# Side-chain changes in an antibody Fv modelled against zebrafish TBCCD1

The starting design was an antibody Fv that lay across several strands and adjoining loops of TBCC domain-containing protein 1 (tbccd1) from *Danio rerio*. All structures and binding effects described here were computed, not measured.

Target sequence: PPGSRLVLMSQVCKQTLAKDSEKLNDVNIKLHRCSEAFIYLLSPLWSVTLDKCRNSTLVLGPVRTSVHIQSCENVRVVCVAGRLTIGGSFNCTIHSLTPTRPLLLPGNASLTLGPFHTQYPTLEDHMASAGLAVVPNLWNQPLLFGV

Starting design: VH: QVQLVQSGAEVKKPGASVKVSCKASGYTFTRYAMNWMRQAPGQGLEWMGWINPILGEATYADKFQGRVTFTLDTSISTAYMELSRLRSDDTAVYYCARDYGFTWEFDYWGQGTLVTVSS VL: DVVMTQSPLSLPVTLGQPASISCRSSQSLVHSDGNTYLHWYLQKPGQSPQLLIYKVSNRDSGVPDRFSGSGSGTDFTLKISRVEAEDVGVYYCMQGTYYPYTFGQGTKLEIK

Here is the predicted structure of the unmutated complex.
């Protein structure tokens, strides 16, 4: 069933990890303590959490529910997501398409938000399957909470 | 049917720059990463880095950081490699090669571009 | 950097005989995703390299079945069951698990 599986990707270091398999469809992803990594997960996903990642680039297929970025440093994220939450993160760049206001929690510094700017052949199909095909982009309307 | 056609040989003096082009055909240019390798005369292959068409960003091997720039022109399906502050030990054949599925399986290579650096 | 070491560096072979090339890495090439990104290329005289074997043992399209790859971890082997004249060139192993990605020194295969 959608959203019932968790895939943990821990301590991916100095590697490129690229997956576009239907086996990742509607999976919850947790990326933990990855460093100096290039991570491409080009499937429609249920949720994604980035925790304590450093010096890495992540390109995600459309995420139905939420992308949560916490305690990351010098990370670039490109995503389409239902919700986007960022906390405790330094020198990170997030390019997004999200129909909800990005939520900025305490502890962030030197964040850059920009609009979603990537394309791959099945992107539009993946956006439809994640329920994000025809939605407004609120990337530039962040909401600050607890600052 | 997949083809990577590189620009012609170059002769340069030390301190100059060179820009090599790699024109792709027979496939969807933005689905594959473009890698650059070089091969000095009588030597083996050396990976210089790659450029990701999804982001338009490049990753360079540490040895070349600060001297090499990779760019793309997706409108004409062409990748470029520019190497600056050339030295005599930069004399090599430079190759572009596409990367299938981010696995570094370089399934198609350009024909190579000889760059000669001499005073 | 991961160092890739090939042996032998020069391999004279009689036509129709088998050939074997060894490739060793300075650390395990098993990726965090479980795959082993060890590839083999052939550079024929005057040509650019061409992919032969990817991910240890998979032949690229159009590569004759006399070529086979094997190995795991840090030790890998390319075998040619019966060497033909068109097999002459330099064989390189290459790892794509850890950047910077690196090649072996090459093994020059020649016909005796």
């Amino acid at each position: 069933p959608p959203g019932s599986r968790l895939v943990l990707m821990s301590q991916v270091c100095k590697q490129t990890l690229a997956k576009d398999s239907e086996k990742l469809n509607d999976v919850n992803i947790k990326l933990h303590r990855c460093s100096e990594a290039f991570i491409y997960l080009l499937s429609p996903l249920w949720s994604v959490t980035l925790d304590k990642c450093r010096n890495s680039t992540l390109v995600l297929g459309p995420v139905r529910t939420s992308v949560h970025i916490q305690s990351c440093e010098n990370v670039r994220v490109v995503c389409v997501a239902g919700r986007l939450t960022i906390g405790g993160s330094f020198n990170c760049t997030i390019h997004s398409l999200t129909p909800t206001r990005p939520l900025l929690l305490p502890g962030n510094a030197s964040l850059t938000l920009g609009p979603f700017h990537t394309q791959y052949p099945t992107l539009e199909d993946h956006m439809a399957s994640a329920g994000l095909a025809v939605v407004p982009n609120l990337w530039n309307q962040p909401l600050l909470f607890g600052v | 049917q997949v083809q990577l056609v590189q620009s012609g040989a170059e002769v340069k003096k030390p301190g100059a720059s060179v820009k090599v082009s790699c024109k792709a055909s027979g496939y969807t240019f933005t689905r594959y990463a473009m890698n650059w390798m070089r091969q000095a005369p009588g030597q083996g292959l050396e990976w210089m880095g790659w450029i990701n068409p999804i982001l338009g960003e490049a990753t360079y091997a540490d040895k070349f950081q600060g001297r090499v720039t990779f760019t793309l022109d997706t409108s004409i399906s062409t990748a470029y490699m520019e190497l600056s502050r050339l030295r005599s030990d930069d004399t090599a054949v430079y190759y572009c090669a596409r990367d299938y599925g981010f696995t570094w399986e370089f399934d198609y290579w350009g024909q190579g571009t000889l760059v000669t650096v001499s005073s | 950097d991961v160092v890739m070491t090939q042996s032998p560096l020069s391999l004279p072979v009689t036509l129709g005989q088998p050939a074997s090339i060894s490739c060793r890495s300075s650390q395990s090439l098993v990726h965090s995703d479980g795959n082993t990104y060890l590839h083999w290329y052939l550079q024929k005289p005057g040509q650019s390299p061409q992919l032969l074997i990817y991910k240890v043992s998979n032949r690229d399209s159009g590569v004759p079945d006399r070529f086979s790859g094997s190995g795991s971890g840090t030790d890998f082997t390319l075998k040619i069951s019966r060497v033909e004249a068109e097999d002459v060139g330099v064989y390189y192993c290459m790892q794509g698990t850890y950047y910077p990605y690196t090649f072996g020194q090459g093994t020059k295969l020649e016909i005796k």

Binder residues are marked HC (heavy chain) or LC (light chain), and numbering is sequential along each chain rather than by an antibody scheme.

In CDR-H2, HC W50 and N52 met target Y40, while HC E57 formed a salt bridge with target R76. CDR-H3 reached target T16 and A18, and LC H31, S32 and Y99 hydrogen-bonded along target K14 to T16. Each step was made from, and compared with, the best design so far, called the reference.

## 1. HC L55F and A58E

HC L55 rested against target V59, and HC A58 had no stable contact. Changing both was predicted to be harmless but no help, and the reference stood. HC F55 spread over target Y40, V59 and T118, but neighbouring residues lost contacts, perhaps cancelling the gain.

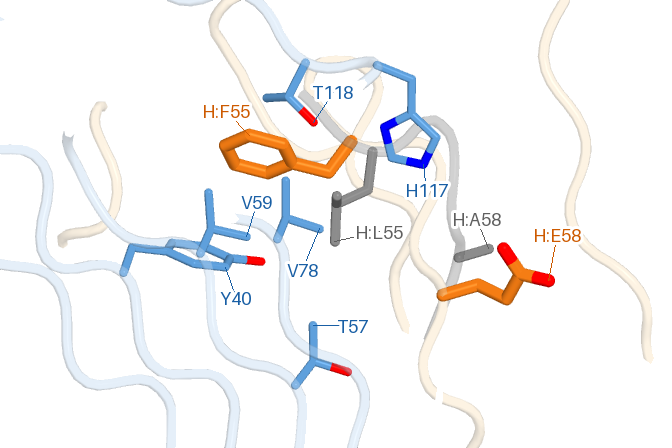
HC L55F and A58E, with old side chains gray, new ones orange and target residues, including Y40, V59 and T118, blue. Throughout, dashed lines are the polar contacts of just the one model drawn; the text follows the consensus of the predictions, so the two can differ.

## 2. HC L55F and T59K

The leucine beside target V59 was replaced again, now with HC T59, which lay against target F38. This design was a better predicted binder and became the reference. HC F55 covered target Y40, L42, V59 and T118, a largely nonpolar patch suited to an aromatic ring, and HC K59 stayed on target F38. Comparison with step 1 suggested that the lysine helped, or that HC A58E had masked a benefit of the ring.

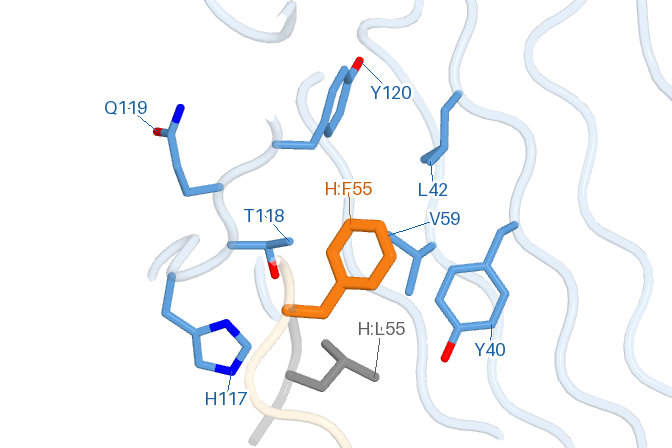
HC L55F with target Y40, L42, V59 and T118.

## 3. HC I54L and F55E, LC H31N

HC I54 touched target Y120, HC F55 occupied the nonpolar patch, and LC H31 met target Q15 and L17 while hydrogen-bonding to the target T16 backbone. Replacing all three was expected to hurt severely, and the changes were dropped. The complex could not be modelled reliably. A charge on the patch or loss of the histidine could each have been responsible.

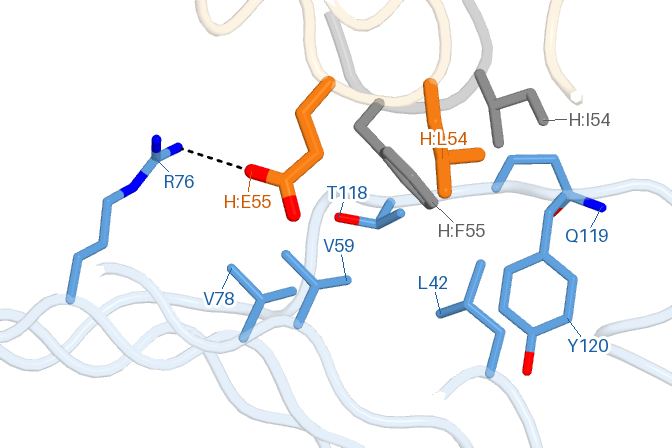
HC F55E and I54L with target L42, V59, T118 and Y120.

## 4. LC T97L

LC T97 only grazed target K14 and Q15. Leucine there gave a far poorer predicted binder, which was discarded. No dependable binding arrangement emerged, so contacts could not explain the result; possibly the larger side chain disturbed CDR-L3.

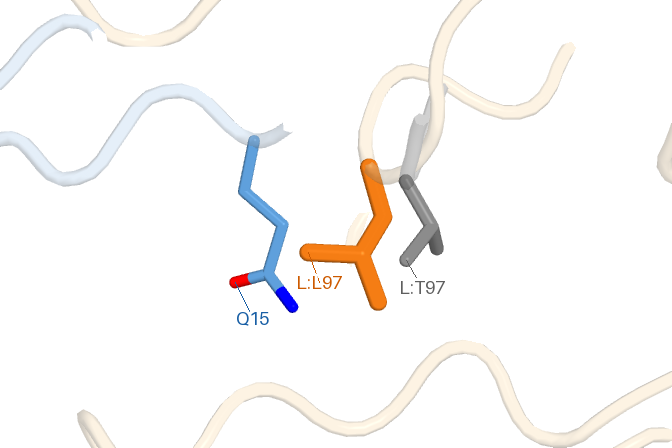
LC T97L with target Q15.

## 5. HC N52S, E57I and A58T, LC N35K

HC E57 touched target F38 and paired with target R76, HC N52 brushed target Y40, and the other two made no lasting contact. The set was predicted to be helpful and was carried forward. HC I57 gave up the salt bridge and lay against target F38, Y40 and T57, while HC F55 exchanged target Y40 for V78. Nonpolar contact with the aromatic pair may have outweighed an exposed ion pair, although no single change was isolated.

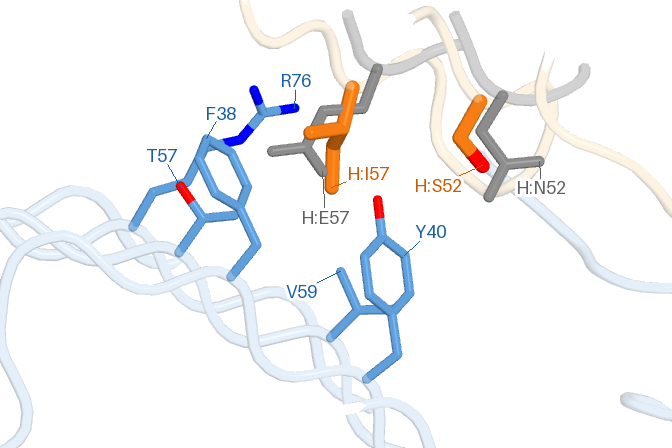
HC E57I and N52S with target F38, Y40, T57 and R76.

## 6. HC T58E

HC T58 made only glancing contact with target F38. Glutamate was predicted to be harmful, so threonine stayed. The new residue was equally peripheral, but HC I57 lost target Y40, and the LC T97 backbone lost a hydrogen bond to target Q15. The cost may therefore have come from a small shift in how the Fv sat.

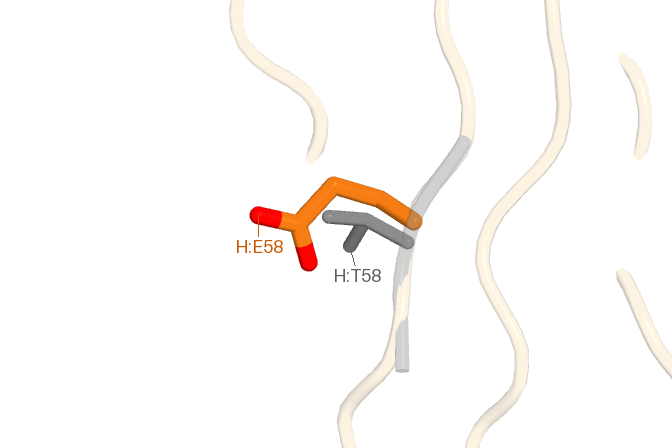
HC T58E, with no target residue near enough to be drawn.

## 7. HC N35H, G56D and I57T

Of these residues, only HC I57 consistently met the target, at F38, Y40 and T57. The changes were expected neither to help nor to hurt and were not retained. HC T57 hydrogen-bonded to target Y40, and the HC D56 backbone to target R76. These polar gains may have been balanced by the loss of isoleucine's nonpolar surface.

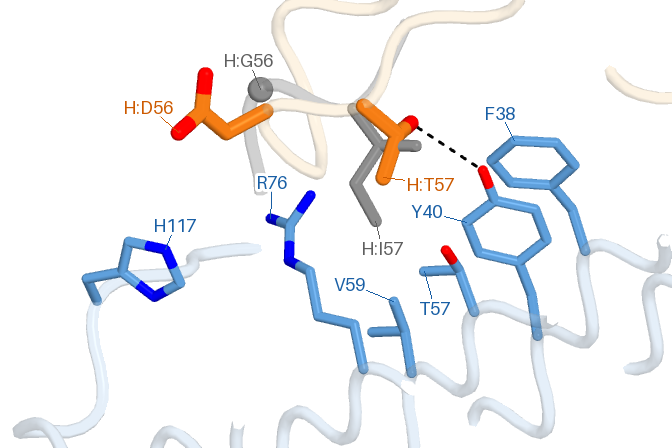
HC I57T and G56D with target F38, Y40 and R76.

## 8. HC G56D and T58D

HC G56 had no regular partner, and HC T58 skimmed target F38. Two aspartates left predicted binding about the same, and the reference was kept. Neither engaged the target closely, and HC F55 merely traded target V78 and T118 for Y40 and L42. Placing negative charge near target R76 was apparently not enough to create a salt bridge.

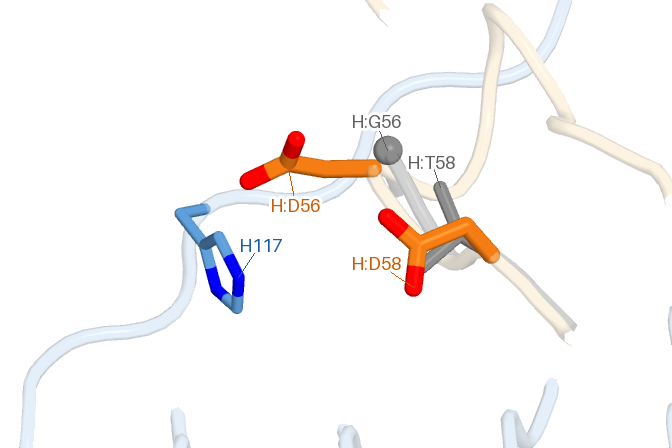
HC G56D and T58D with target H117.

## 9. HC K59T and G101R, LC K35N

HC K59 leaned on target F38, whereas HC G101 and LC K35 lacked stable contacts. The combination was predicted to be very harmful and was set aside. HC T59 still met target F38, and HC R101 even gained a salt bridge to target D20, although the LC T97 bond to target Q15 disappeared. The contacts hardly explained so large a loss; CDR-H3 may have needed glycine's flexibility, or the lysines may have mattered.

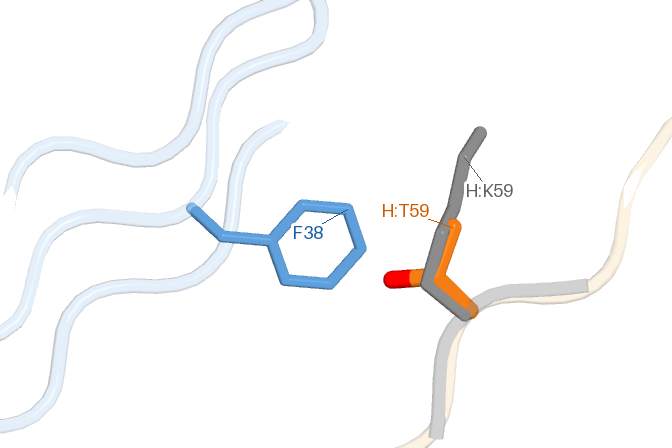
HC K59T with target F38.

## 10. HC A33V, G56D and I57T

HC I57 sat against target F38, Y40 and T57, while HC A33 and G56 had no persistent partners. A slightly better predicted binder resulted and became the reference. The hydrogen bonds of step 7, to target Y40 and R76, returned, and HC V33 made no stable contact. The two steps differed only in carrying HC A33V or N35H, which suggested an indirect effect on loop support.

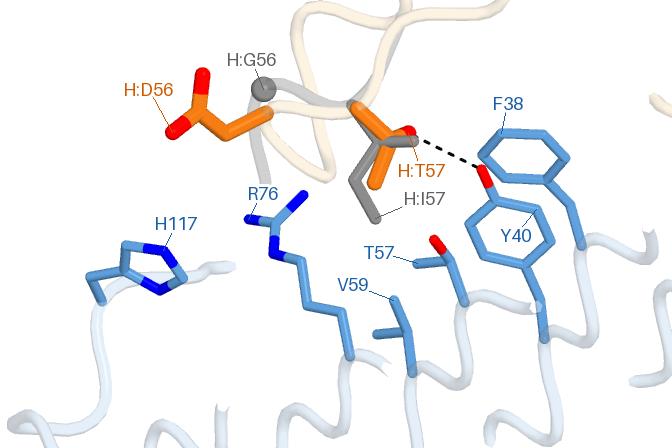
HC I57T and G56D with target Y40, T57 and R76.

## 11. HC D56G, T58E and T103R

The HC D56 backbone bonded to target R76, HC T58 brushed target F38, and HC T103 had no lasting contact. Together the changes were predicted to be harmless, without displacing the reference. The bond to target R76 vanished and nothing replaced it, implying that it contributed little. The penalty of HC T58E in step 6 was not evident in this setting.

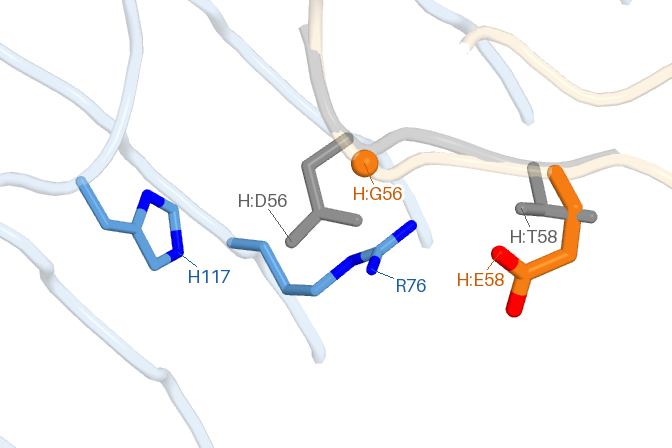
HC D56G and T58E with target R76 and H117.

## 12. HC T30S

HC T30, in CDR-H1, did not regularly touch the target. Serine was expected to make little difference, and threonine remained. The position stayed out of the interface, which probably made its methyl group dispensable, although elsewhere LC D33 gained contact with target L17.

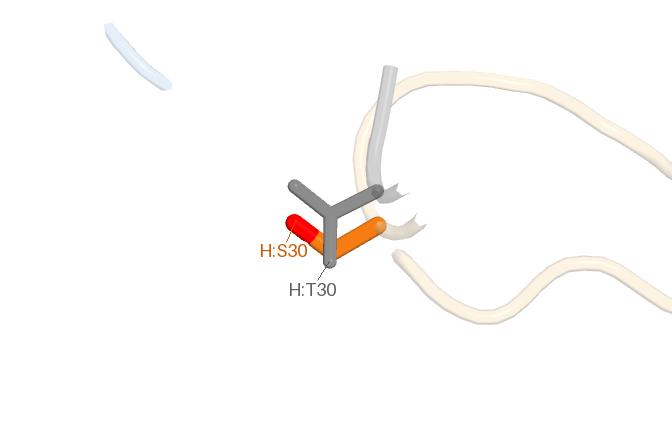
HC T30S, with no target residue close enough to appear.

## 13. HC V33A, D56G and K59R

HC V33 had no stable partner, HC D56 bonded to target R76, and HC K59 lay along target F38. This set was expected to hurt and was not adopted. HC R59 kept the contact with target F38, but the bond to target R76 was lost. Because step 11 had tolerated that loss, HC V33A or K59R seemed the likelier cause.

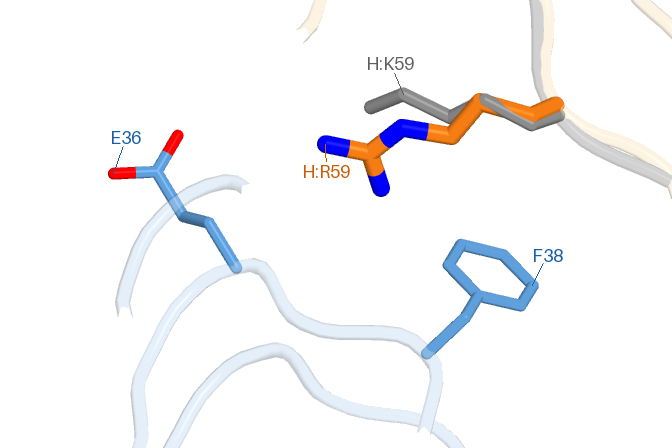
HC K59R with target E36 and F38.

## 14. LC Y98M and Y101L

In CDR-L3, LC Y98 pressed against target Q15, and LC Y101 lightly touched target T16. Replacing both was predicted to be helpful, giving a new reference. LC M98 only skirted target K14 and Q15, and LC L101 had no stable contact, but LC H31 gained a hydrogen bond to target Q15. Removing the rings may have let the neighbouring loop settle more favorably.

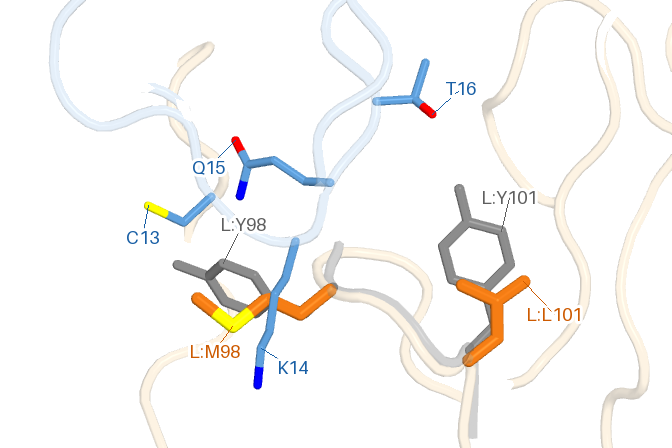
LC Y98M and Y101L with target K14, Q15 and T16.

## 15. LC H31D

LC H31 lay against target Q15 and L17, hydrogen-bonding to the former and to the target T16 backbone. Aspartate produced a far poorer predicted binder and was rejected. The Fv could no longer be placed with confidence. A short carboxylate probably could replace neither the ring's flat surface nor its ability to donate hydrogen bonds, consistent with step 3, which also removed this histidine.

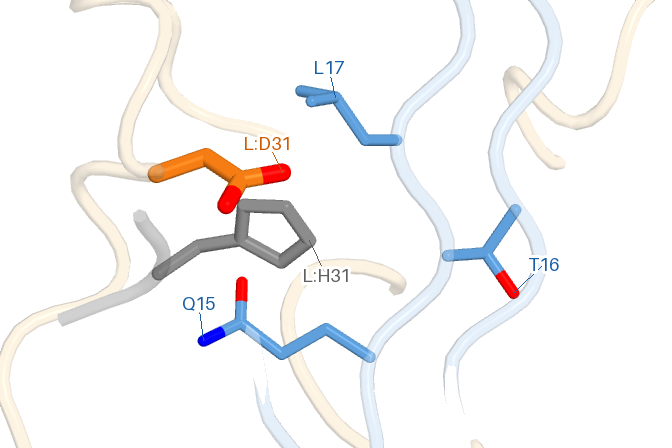
LC H31D with target Q15, T16 and L17.

## The final design

The best design came from step 14 and was a far better predicted binder than the start, with a confidently modelled interface. It carried HC A33V, N52S, L55F, G56D, E57T, A58T and T59K, together with LC N35K, Y98M and Y101L.

Final design: VH: QVQLVQSGAEVKKPGASVKVSCKASGYTFTRYVMNWMRQAPGQGLEWMGWISPIFDTTKYADKFQGRVTFTLDTSISTAYMELSRLRSDDTAVYYCARDYGFTWEFDYWGQGTLVTVSS VL: DVVMTQSPLSLPVTLGQPASISCRSSQSLVHSDGKTYLHWYLQKPGQSPQLLIYKVSNRDSGVPDRFSGSGSGTDFTLKISRVEAEDVGVYYCMQGTMYPLTFGQGTKLEIK

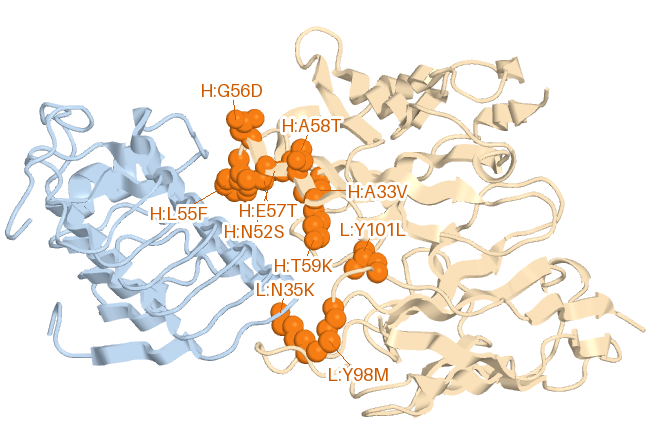
The final complex, with the target pale blue, the binder pale orange and side chains differing from the start as orange spheres.

## What the target wants from a binder

The predictions favored two anchoring regions. Along target K14 to L17, they favored hydrogen bonding backed by ring contacts, supplied by LC H31, S32 and Y99. Only the histidine was tested directly.

Around target F38, Y40, L42 and Y120, they favored large nonpolar side chains: HC F55, alongside the retained HC W50, I54 and F102. Lysine at HC 59 and isoleucine or hydrogen-bonding threonine at HC 57 also featured in improved designs, always with other changes.

The predictions argued against aspartate at LC 31, leucine at LC 97 and, depending on context, glutamate at HC 58. Glutamate at HC 55 and arginine at HC 101 were suspect, though seen only in combinations. Salt bridges were a poor guide, since predicted binding improved in a step that removed one and fell sharply in a step that added one.